# Reading a Strand-Rich Binding Site, One Edit at a Time

The target is a DUF3237 domain-containing protein from Pseudomonadota. Its binding site poses a mixed chemical problem. Strand residues such as T17, T45, T47 and S52 offer small polar side chains, while F14, A19, I54, M149 and I151 offer nonpolar surface. Charges lie among them: R42 and R144 are positive, E21, E80 and E146 negative. A binder has to cover the greasy parts, satisfy the polar ones and place its own charges with care.

Target sequence: MTAVPPPARLDHRFLGTLAIEVERPMPAGVTPVGNRRFDMLRGGTFTGPRLSGIILPGGNDSLTQRADGAWHPDVRVLLETHDGARVLIYYRGIRTASQEVSDRLLAGEQVPWTDYYLRNAPWFETGDPRYAWLNGIMTVGVGRREGMMVIYEIFEIL

The binder is a minibinder that meets this site mainly with four strands. At the start, its L7, M9 and V11 line one strand along T47, T45 and I54 of the target, K65 and E73 form salt bridges with E21 and R42, and Y81 covers F14 and P49.

Starting design: MKKKVFLLMVVRYKKDDDGKRKRKQRLFRADSLDELLDLVKDEDDGDEIAAAAKAAVKGNLTFRKFFKGKNEEVAVFLTVYEED

Predicted structure:
């Protein structure tokens, strides 16, 4: 068995839960890139075993809707850790749902998480030496809505 | 043997006399719900925080909030994960 290496496997470790409150969606209309919307973000938290803090206000989600109806979130937020470090979190993602489910989510209804697909791929960037390990990792997130909150469980790819 | 870890982030948003919003956060870590509830009982609003955490676990939810008058909001974020 030493002559043929095994296929790669996706190993992962829970990094934390990202929770961001959407304050106000602001449509910008159809552009050459797609149907554009900006969601102003109130802030929230990131909470995990090695990284925890508050998501500061002032971030946004610059979403694009594709011709097939799927949405691409495009988010930048600033995390202030419990011990005062600043960490940029930015990600793109994809959300797909039927029109019925999309309407229910817009109405603030609780929808089973299996009835839509919401995923992201966050990048972390910081100049603080205590969290410099964040600059060298890749992550993926599994997302859901709880009312006005967008929630992602984030996993480090090992 | 895997164990569950409970992380609770409590964030207080309070408006001062000038109307500006200030934030304070406390992170609690426990190896069971009962331990978590004991840790938060001595906090300001400990009963409401404990009730929110308990409701979040029961409902499989992450986020709850409650208000203290018109100037203060307490937000509770629950994260439960398995370790080892």
């Amino acid at each position: 068995m030493t002559a043929v290496p095994p296929p790669a496997r996706l190993d992962h470790r829970f990094l934390g839960t990202l929770a961001i409150e959407v304050e106000r969606p602001m449509p910008a209309g159809v552009t050459p890139v797609g149907n554009r919307r900006f969601d102003m973000l109130r802030g929230g938290t990131f909470t995990g075993p090695r990284l925890s803090g508050i998501i500061l206000p002032g971030g946004n989600d610059s979403l694009t809707q594709r011709a097939d109806g799927a949405w691409h979130p495009d988010v930048r937020v600033l995390l202030e850790t419990h011990d005062g470090a600043r960490v940029l979190i930015y990600y793109r993602g994809i959300r797909t749902a039927s029109q019925e489910v999309s309407d229910r989510l817009l109405a603030g209804e609780q929808v089973p998480w299996t009835d839509y697909y919401l995923r992201n791929a966050p990048w972390f960037e910081t100049g603080d030496p205590r969290y410099a390990w964040l600059n060298g990792i890749m992550t993926v997130g599994v997302g859901r809505r709880e009312g006005m909150m967008v929630i992602y469980e984030i996993f480090e790819i090992l | 043997m895997k164990k569950k870890v409970f992380l609770l982030m409590v964030v207080r948003y309070k408006k001062d006399d000038d109307g500006k919003r200030k934030r304070k956060q406390r992170l609690f870590r426990a190896d069971s719900l009962d331990e978590l509830l004991d840790l938060v009982k001595d906090e300001d609003d400990g009963d409401e925080i404990a009730a929110a955490a308990k409701a979040a676990v029961k409902g499989n939810l992450t986020f709850r909030k409650f208000f203290k008058g018109k100037n203060e909001e307490v937000a509770v974020f629950l994260t439960v994960y398995e370790e080892d």

No laboratory affinity measurement supports what follows; structures and outcomes alike are computed predictions. Each mutant is compared with the incumbent, the best design so far, and replaces it only if predicted to bind better.

## M9L/R23N/F63D/E73N

Will M9L/R23N/F63D/E73N let the binder engage the target more strongly? In the incumbent, M9 sits against T45, S52 and G53, and R23 against I54. F63 covers M149 and pairs through its backbone with E146, while E73 holds a salt bridge with R42.

Result: No, less strongly, by prediction. L9 keeps only G53, and N23 trades I54 for a hydrogen bond to E80. D63 and N73 make no lasting contact, and K65 loses its salt bridge with E21. A likely factor is the loss of charge pairing at both R42 and E21, though the four edits cannot be separated.

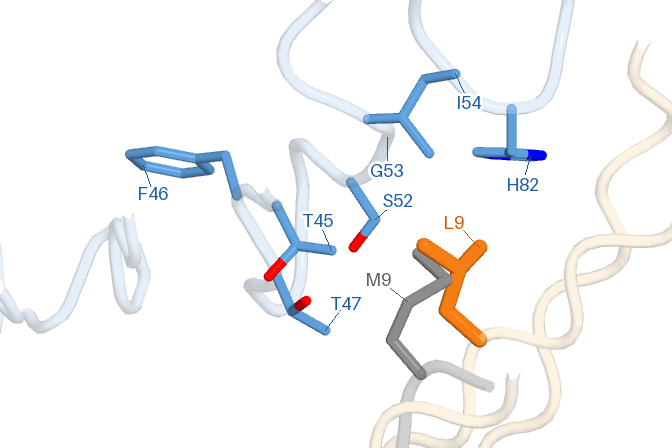
Close-up of M9L near the target's T45, T47, S52 and G53, with the old side chain gray, the new one orange and target residues blue. These views use one predicted model apiece and draw its polar contacts as dashes; a bond that most other predictions lack is treated as absent in the text.

## V11W/R21Q/F77G/Y81W

Would the V11W/R21Q/F77G/Y81W mutant bind the target better or worse than the incumbent? V11 rests on I54, R21 lies near the like-charged R42, F77 covers A19, T45 and M149, and Y81 covers F14 and P49.

Result: Far worse than the incumbent, according to the prediction. W11 and W81 reach the same target residues as before, and Q21 touches nothing steadily. G77 only grazes T45 and T47. Glycine has no side chain to cover the nonpolar surface F77 had filled, which may account for part of the loss.

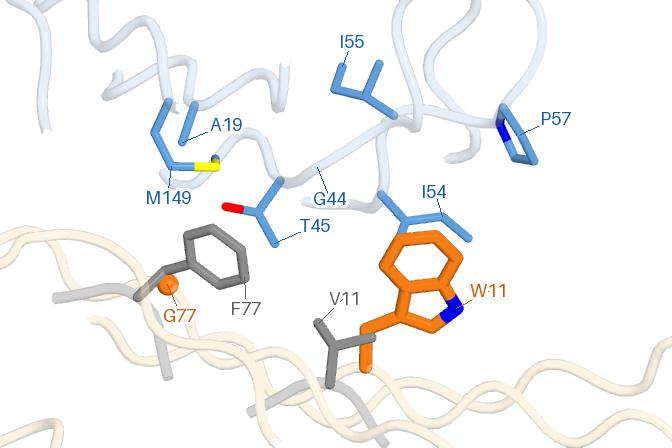
Close-up of F77G and V11W near the target's A19, T45, I54 and M149.

## M9A/R23Y/F63L/F77V

Does the M9A/R23Y/F63L/F77V mutant show enhanced affinity over the incumbent? M9 touches T45, S52 and G53, and R23 touches I54. F63 covers M149 with a backbone hydrogen bond to E146, and F77 spans A19, T45 and M149.

Result: No, predicted affinity is diminished. Y23 still meets I54, and L63 keeps both of the old residue's interactions. A9, however, reaches only T47, and V77 just brushes T45 and T47. The smaller side chains at 9 and 77 probably cover less of the target, but the edits were not tested apart.

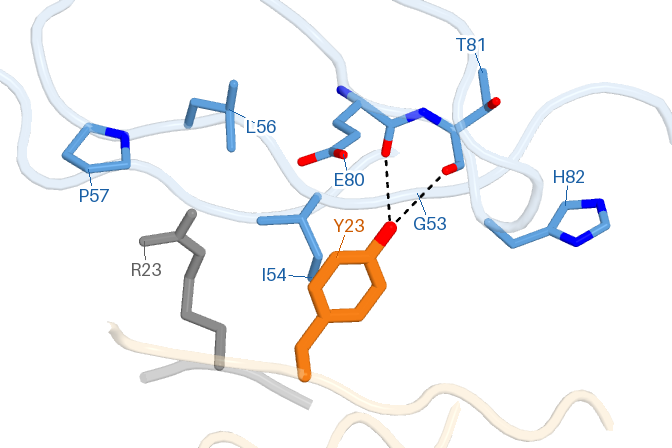
Close-up of R23Y near the target's I54, L56, E80 and H82.

## N60W/F77W

Can I order N60W/F77W without worrying about losing binding? N60, in a loop, lightly touches W113 and E146 of the target; F77 lies against A19, T45 and M149.

Result: No, binding likely drops, and the predicted fall is large. The model cannot place this complex reliably, so there are no new contacts to interpret. Tryptophan is bulkier than either residue it replaces, and crowding is one possible cause.

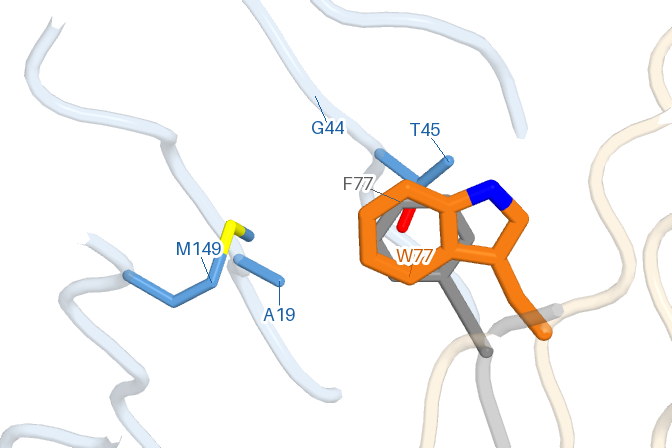
Close-up of F77W near the target's A19, G44, T45 and M149.

## V11P/N60L/E73F/F77Y

Does V11P/N60L/E73F/F77Y make this binder a better binder? V11 covers I54, N60 skims W113 and E146, E73 forms a salt bridge with R42, and F77 rests on A19, T45 and M149.

Result: No, a worse one, as modelled. P11 still meets I54, L60 skims R144 and E146, and Y77 covers A19, G44 and T45. F73 has no steady partner, so the salt bridge with R42 is gone, as is the backbone bond from F63 to E146. Proline also suits strands poorly because its backbone has no N–H to offer, which may contribute here.

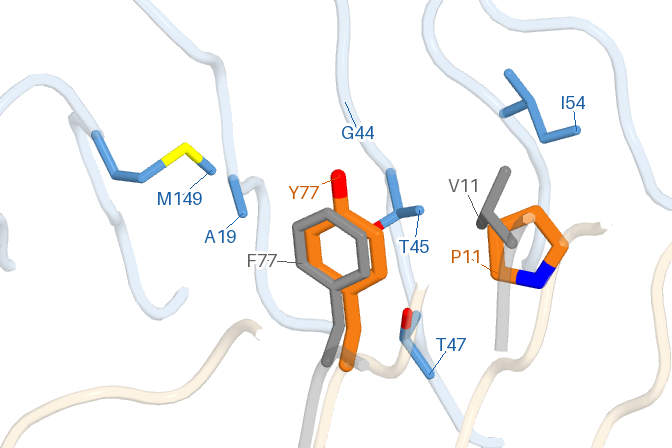
Close-up of F77Y and V11P near the target's A19, T45, I54 and M149.

## L7R/L61R

Does L7R/L61R leave binding unchanged? L7, on the first strand, nestles against T47, G48 and P49. L61, in a loop, rests on E146.

Result: No, predicted binding goes down, and by a wide margin. The complex can no longer be positioned with confidence, so its contacts cannot be read. An arginine at 7 would put a charge where leucine had made uncharged contacts, a plausible source of trouble, although R61 changed at the same time.

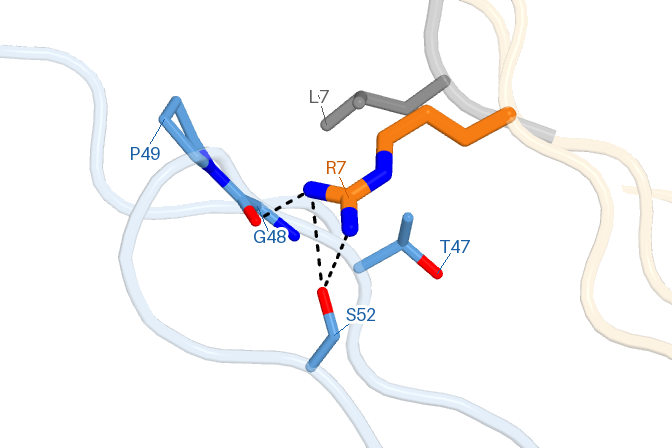
Close-up of L7R near the target's T47, G48, P49 and S52.

## F67K

Will F67K let the binder engage the target more strongly? F67 is on the third strand and has no steady contact with the target.

Result: Yes, more strongly, the prediction says, and F67K is carried forward. K67 does not touch the target either, so the contacts do not explain the gain. Lysine is generally more at ease in water than phenylalanine, which may help if this position is exposed.

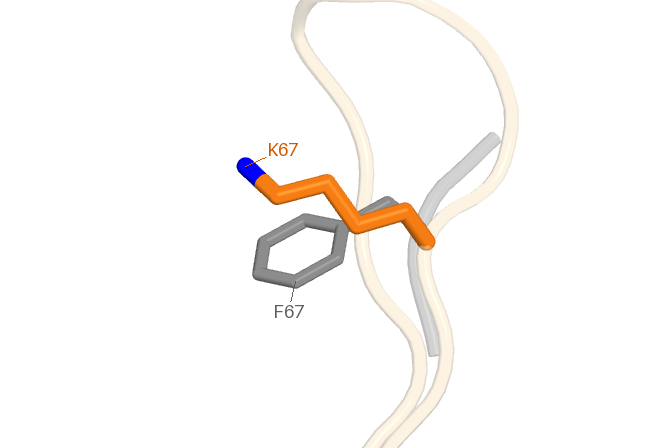
Close-up of F67K, with no target residue close enough to be drawn.

## V11I

Would the V11I mutant bind the target better or worse than the incumbent? V11 touches I54 from the first strand.

Result: Neither; it is predicted to be about the same, and V11 stays. I11 also covers I54. Around it, M9 swaps S52 for I54, T79 gains a hydrogen bond to T47, and Q25 leaves H82. Valine and isoleucine are close in size and equally nonpolar, which fits the flat result.

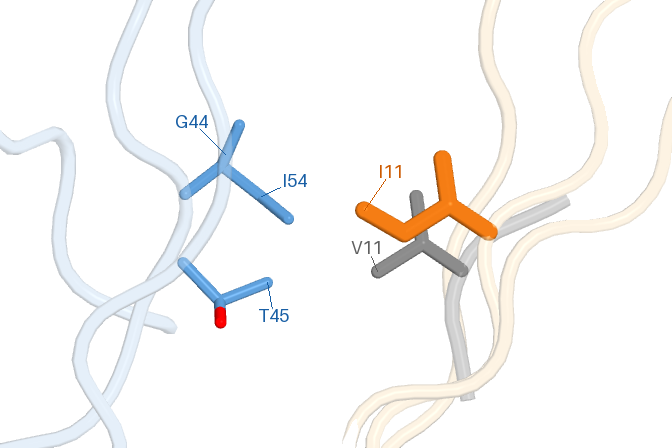
Close-up of V11I near the target's G44, T45 and I54.

## R21Q/F77E

Does the R21Q/F77E mutant show enhanced affinity over the incumbent? R21 sits near R42, positive beside positive, while F77 covers A19, T45 and M149.

Result: Yes, predicted affinity is enhanced, and both edits join the incumbent. Q21 lightly touches P57, E77 makes a hydrogen bond to T47, and R23 adds contact with L56. Removing the like charge beside R42 is a reasonable partial explanation, but the pair does not show which edit matters more.

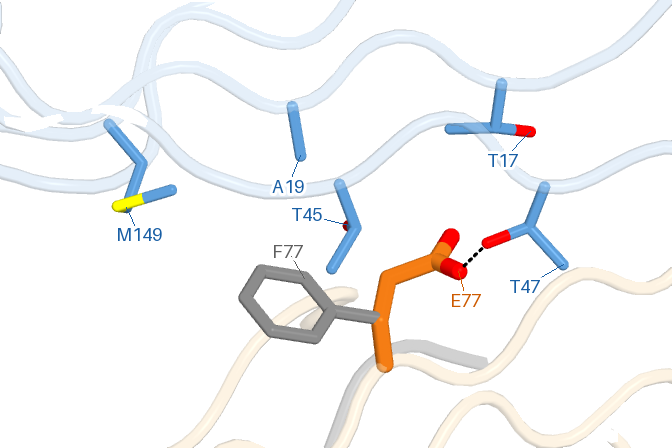
Close-up of F77E near the target's A19, T45, T47 and M149.

## L7Q/V11A/L27M/T79V

Can I order L7Q/V11A/L27M/T79V without worrying about losing binding? L7 lies on T47, G48 and P49, and V11 on I54. L27 grazes T47, G48 and S52, and T79 touches F14 and T17, with a hydrogen bond to T17.

Result: Yes, binding should hold steady, by prediction, though with no gain the incumbent remains. Q7 keeps T47 and adds hydrogen bonds to S52 and the backbone of G48. A11 merely skims T45 and I54, M27 reaches H82, and V79 covers F14, T17 and T47 without the old hydrogen bond. Polar gains may offset the thinner contact at 11.

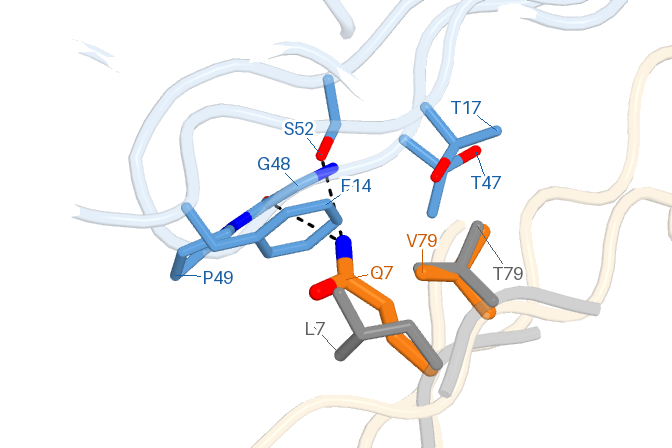
Close-up of L7Q and T79V near the target's F14, T17, T47 and G48.

## Y13R

Does Y13R make this binder a better binder? Y13 touches G44 and I54 only lightly.

Result: No, a worse one, the model predicts. R13 lies against R42, while L7 loses P49 and R23 loses L56. This edit stands alone, so the drop belongs to it. Two positive charges side by side repel, the likeliest reason.

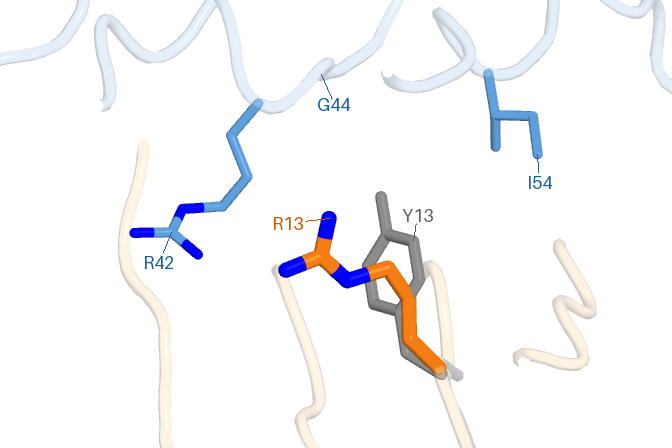
Close-up of Y13R near the target's R42, G44 and I54.

## Y13I/R23N/L27F/Y81Q

Does Y13I/R23N/L27F/Y81Q leave binding unchanged? Y13 and L27 make light contacts, the first with G44 and I54, the second with T47, G48 and S52. R23 covers I54 and L56, and Y81 covers F14 and P49.

Result: No, predicted binding goes down steeply. I13 has no steady contact, N23 keeps I54 but not L56, F27 gains firmer contact with T47 and S52, and Q81 keeps F14 but not P49. Elsewhere, T62 loses R144 and I151. Glutamine lacks the aromatic ring that tyrosine sets against F14 and P49, perhaps one cause among several.

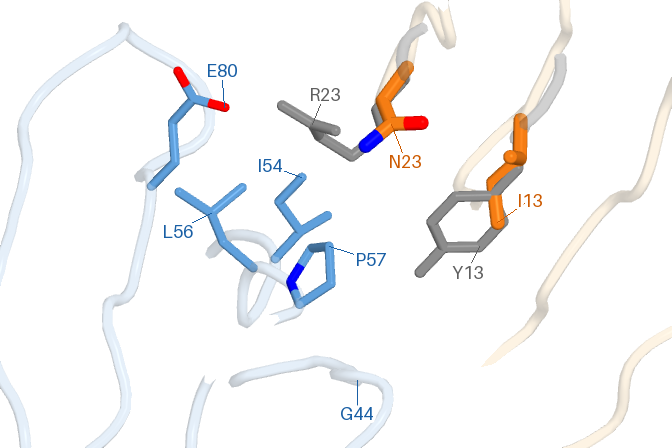
Close-up of R23N and Y13I near the target's G44, I54, L56 and E80.

## E77Y

Will E77Y let the binder engage the target more strongly? E77, on the fourth strand, has a hydrogen bond to T47.

Result: No, less strongly, as computed. Y77 covers A19, G44 and T45 but no longer engages T47. With only one edit, the drop can be assigned to it, and the lost interaction with T47 is the likely reason.

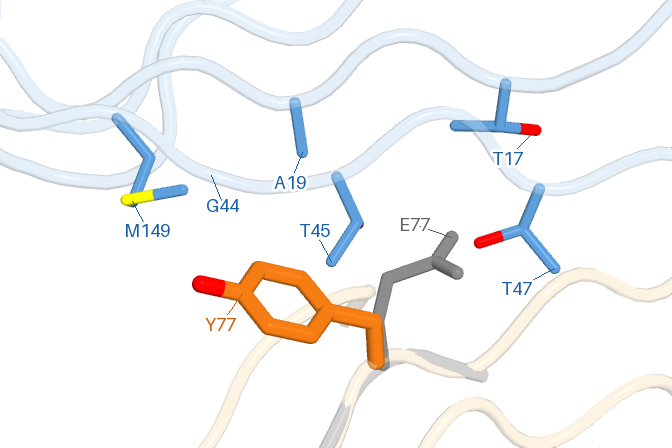
Close-up of E77Y near the target's A19, G44, T45 and T47.

## Y81E

Would the Y81E mutant bind the target better or worse than the incumbent? Y81 lies over F14 and P49.

Result: Far worse than the incumbent, in the prediction. E81 still reaches F14 and P49, and E77 now bonds to T45, while R23 loses L56. The same neighbors are touched, so the chemistry probably matters more than the reach: a negative charge is a poor match for nonpolar F14 and P49.

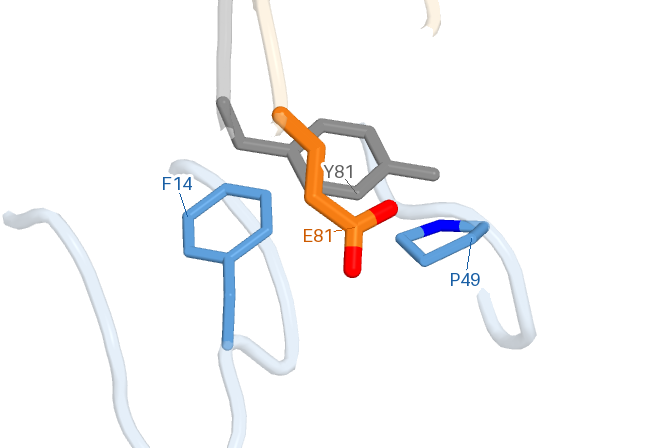
Close-up of Y81E near the target's F14 and P49.

## K3R/L61A/F63V/E77L

Does the K3R/L61A/F63V/E77L mutant show enhanced affinity over the incumbent? K3 touches nothing on the target, L61 rests on E146, F63 covers M149, and E77 bonds to T47.

Result: Yes, predicted affinity is enhanced, and all four edits are carried forward. R3 remains without a target contact. A61 just skims E146, V63 lightly meets A19, E146, M149 and I151, and L77 sits against T47, while T79 loses F14. Several contacts thin out, so they do not explain the gain, and no single edit can be credited.

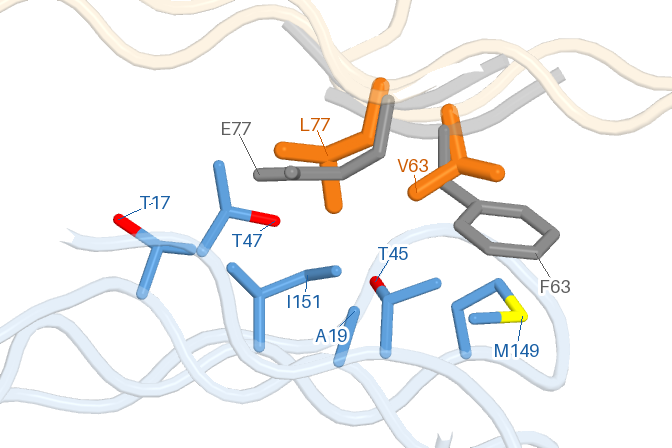
Close-up of F63V and E77L near the target's A19, T47, M149 and I151.

## Y13R/Q25F

Can I order Y13R/Q25F without worrying about losing binding? Y13 lightly touches G44 and I54; Q25 covers G53, I54 and H82.

Result: No, binding likely drops, with a large predicted loss. F25 covers the same three residues as Q25, R13 barely reaches R42, and T79 lets go of T17. Y13R alone was already unfavorable in the previous incumbent, so like charges near R42 may again contribute; the share due to F25 is unresolved.

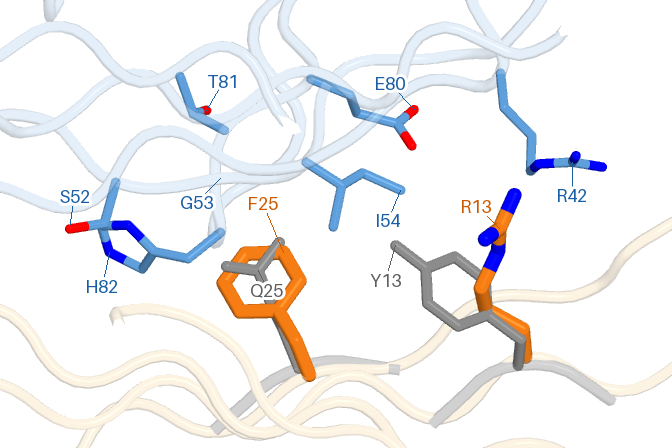
Close-up of Q25F and Y13R near the target's R42, G53, I54 and H82.

## L7D/M9L/Y13F/Q25R

Does L7D/M9L/Y13F/Q25R make this binder a better binder? L7 covers T47, G48 and P49, and M9 covers T45, T47, S52 and G53. Y13 grazes G44 and I54, and Q25 lies on G53, I54 and H82.

Result: No, a far worse one, by prediction. The model finds no dependable arrangement, so new contacts cannot be described. Aspartate at 7 replaces a nonpolar side chain with a charged one, a possible contributor, but the edits are not separated.

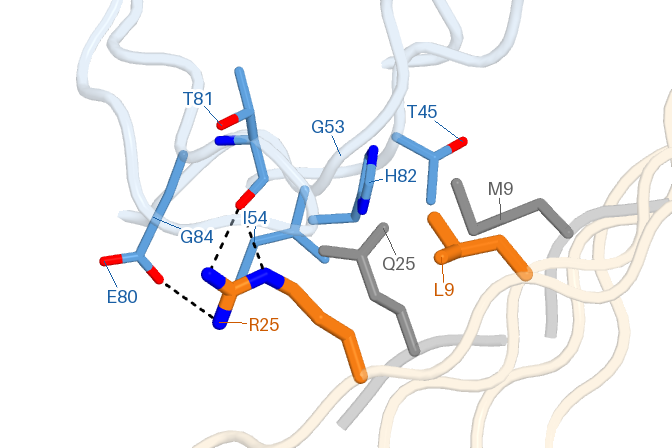
Close-up of Q25R and M9L near the target's T45, G53, I54 and H82.

## Y13E/L27K/R29K/Y81L

Does Y13E/L27K/R29K/Y81L leave binding unchanged? Y13 skims G44 and I54, L27 skims T47, G48 and S52, R29 has no steady contact, and Y81 covers F14 and P49.

Result: No, predicted binding goes down, again by a large step. The placement of the complex is unreliable, so the contacts offer no explanation. Losing the aromatic ring at 81 is one possible factor.

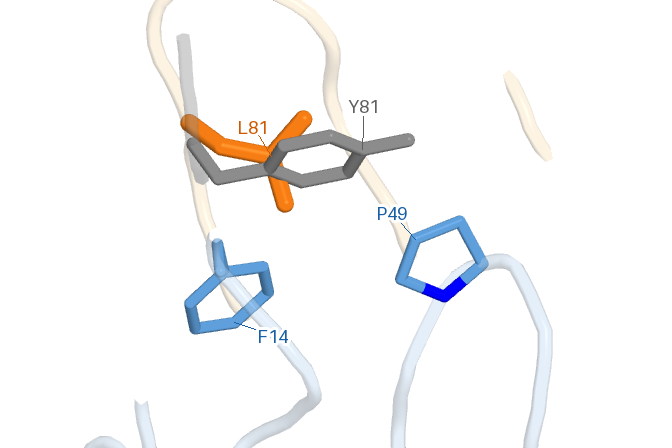
Close-up of Y81L, laid onto the earlier design's pose, near the target's F14 and P49.

## The final design

The best design overall is the incumbent formed by K3R/L61A/F63V/E77L on top of F67K and R21Q/F77E. Relative to the start it carries K3R, R21Q, L61A, F63V, F67K and F77L, and it is predicted to bind far better.

Final design: MKRKVFLLMVVRYKKDDDGKQKRKQRLFRADSLDELLDLVKDEDDGDEIAAAAKAAVKGNATVRKFKKGKNEEVAVLLTVYEED

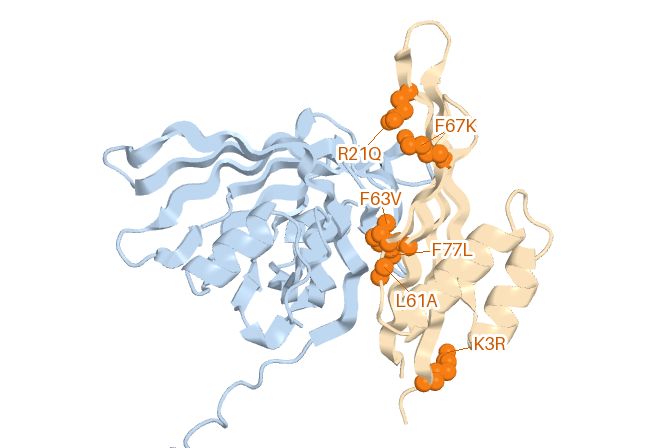
The whole final complex, with the target pale blue, the binder pale orange and the side chains that differ from the start shown as orange spheres.

## What this target wants from a binder

The predictions favor an uncharged side chain at 7, against T47, G48 and P49. Leucine serves, and glutamine appeared in a mutant that held steady; arginine and aspartate appeared only in mutants that fell far, always with other edits. At 9, methionine is the safe choice, since leucine and alanine came only in losing groups. At 11, a modest nonpolar residue suits I54: isoleucine alone matches valine.

Position 81 favors tyrosine over F14 and P49. Glutamate alone is predicted to cost a great deal there, and every other replacement fell in company. Keep tyrosine at 13 as well, and above all avoid arginine beside R42. Glutamine at 25 is best left alone, though its replacements were never isolated.

At 77, contact with T47 seems useful. Glutamate and then leucine appeared in improving mutants, while tyrosine alone lost ground to glutamate. Glycine, valine and tryptophan fell only alongside other edits.

Charge deserves care. K65 pairs with E21 and E73 can pair with R42, and both mutants that replaced E73 were predicted worse, though neither isolates it. Glutamine at 21 avoids a like charge near R42, but its benefit came together with F77E. Finally, F67K is a reminder that a position without target contacts can still shift the prediction, so a contact list alone is not a complete guide.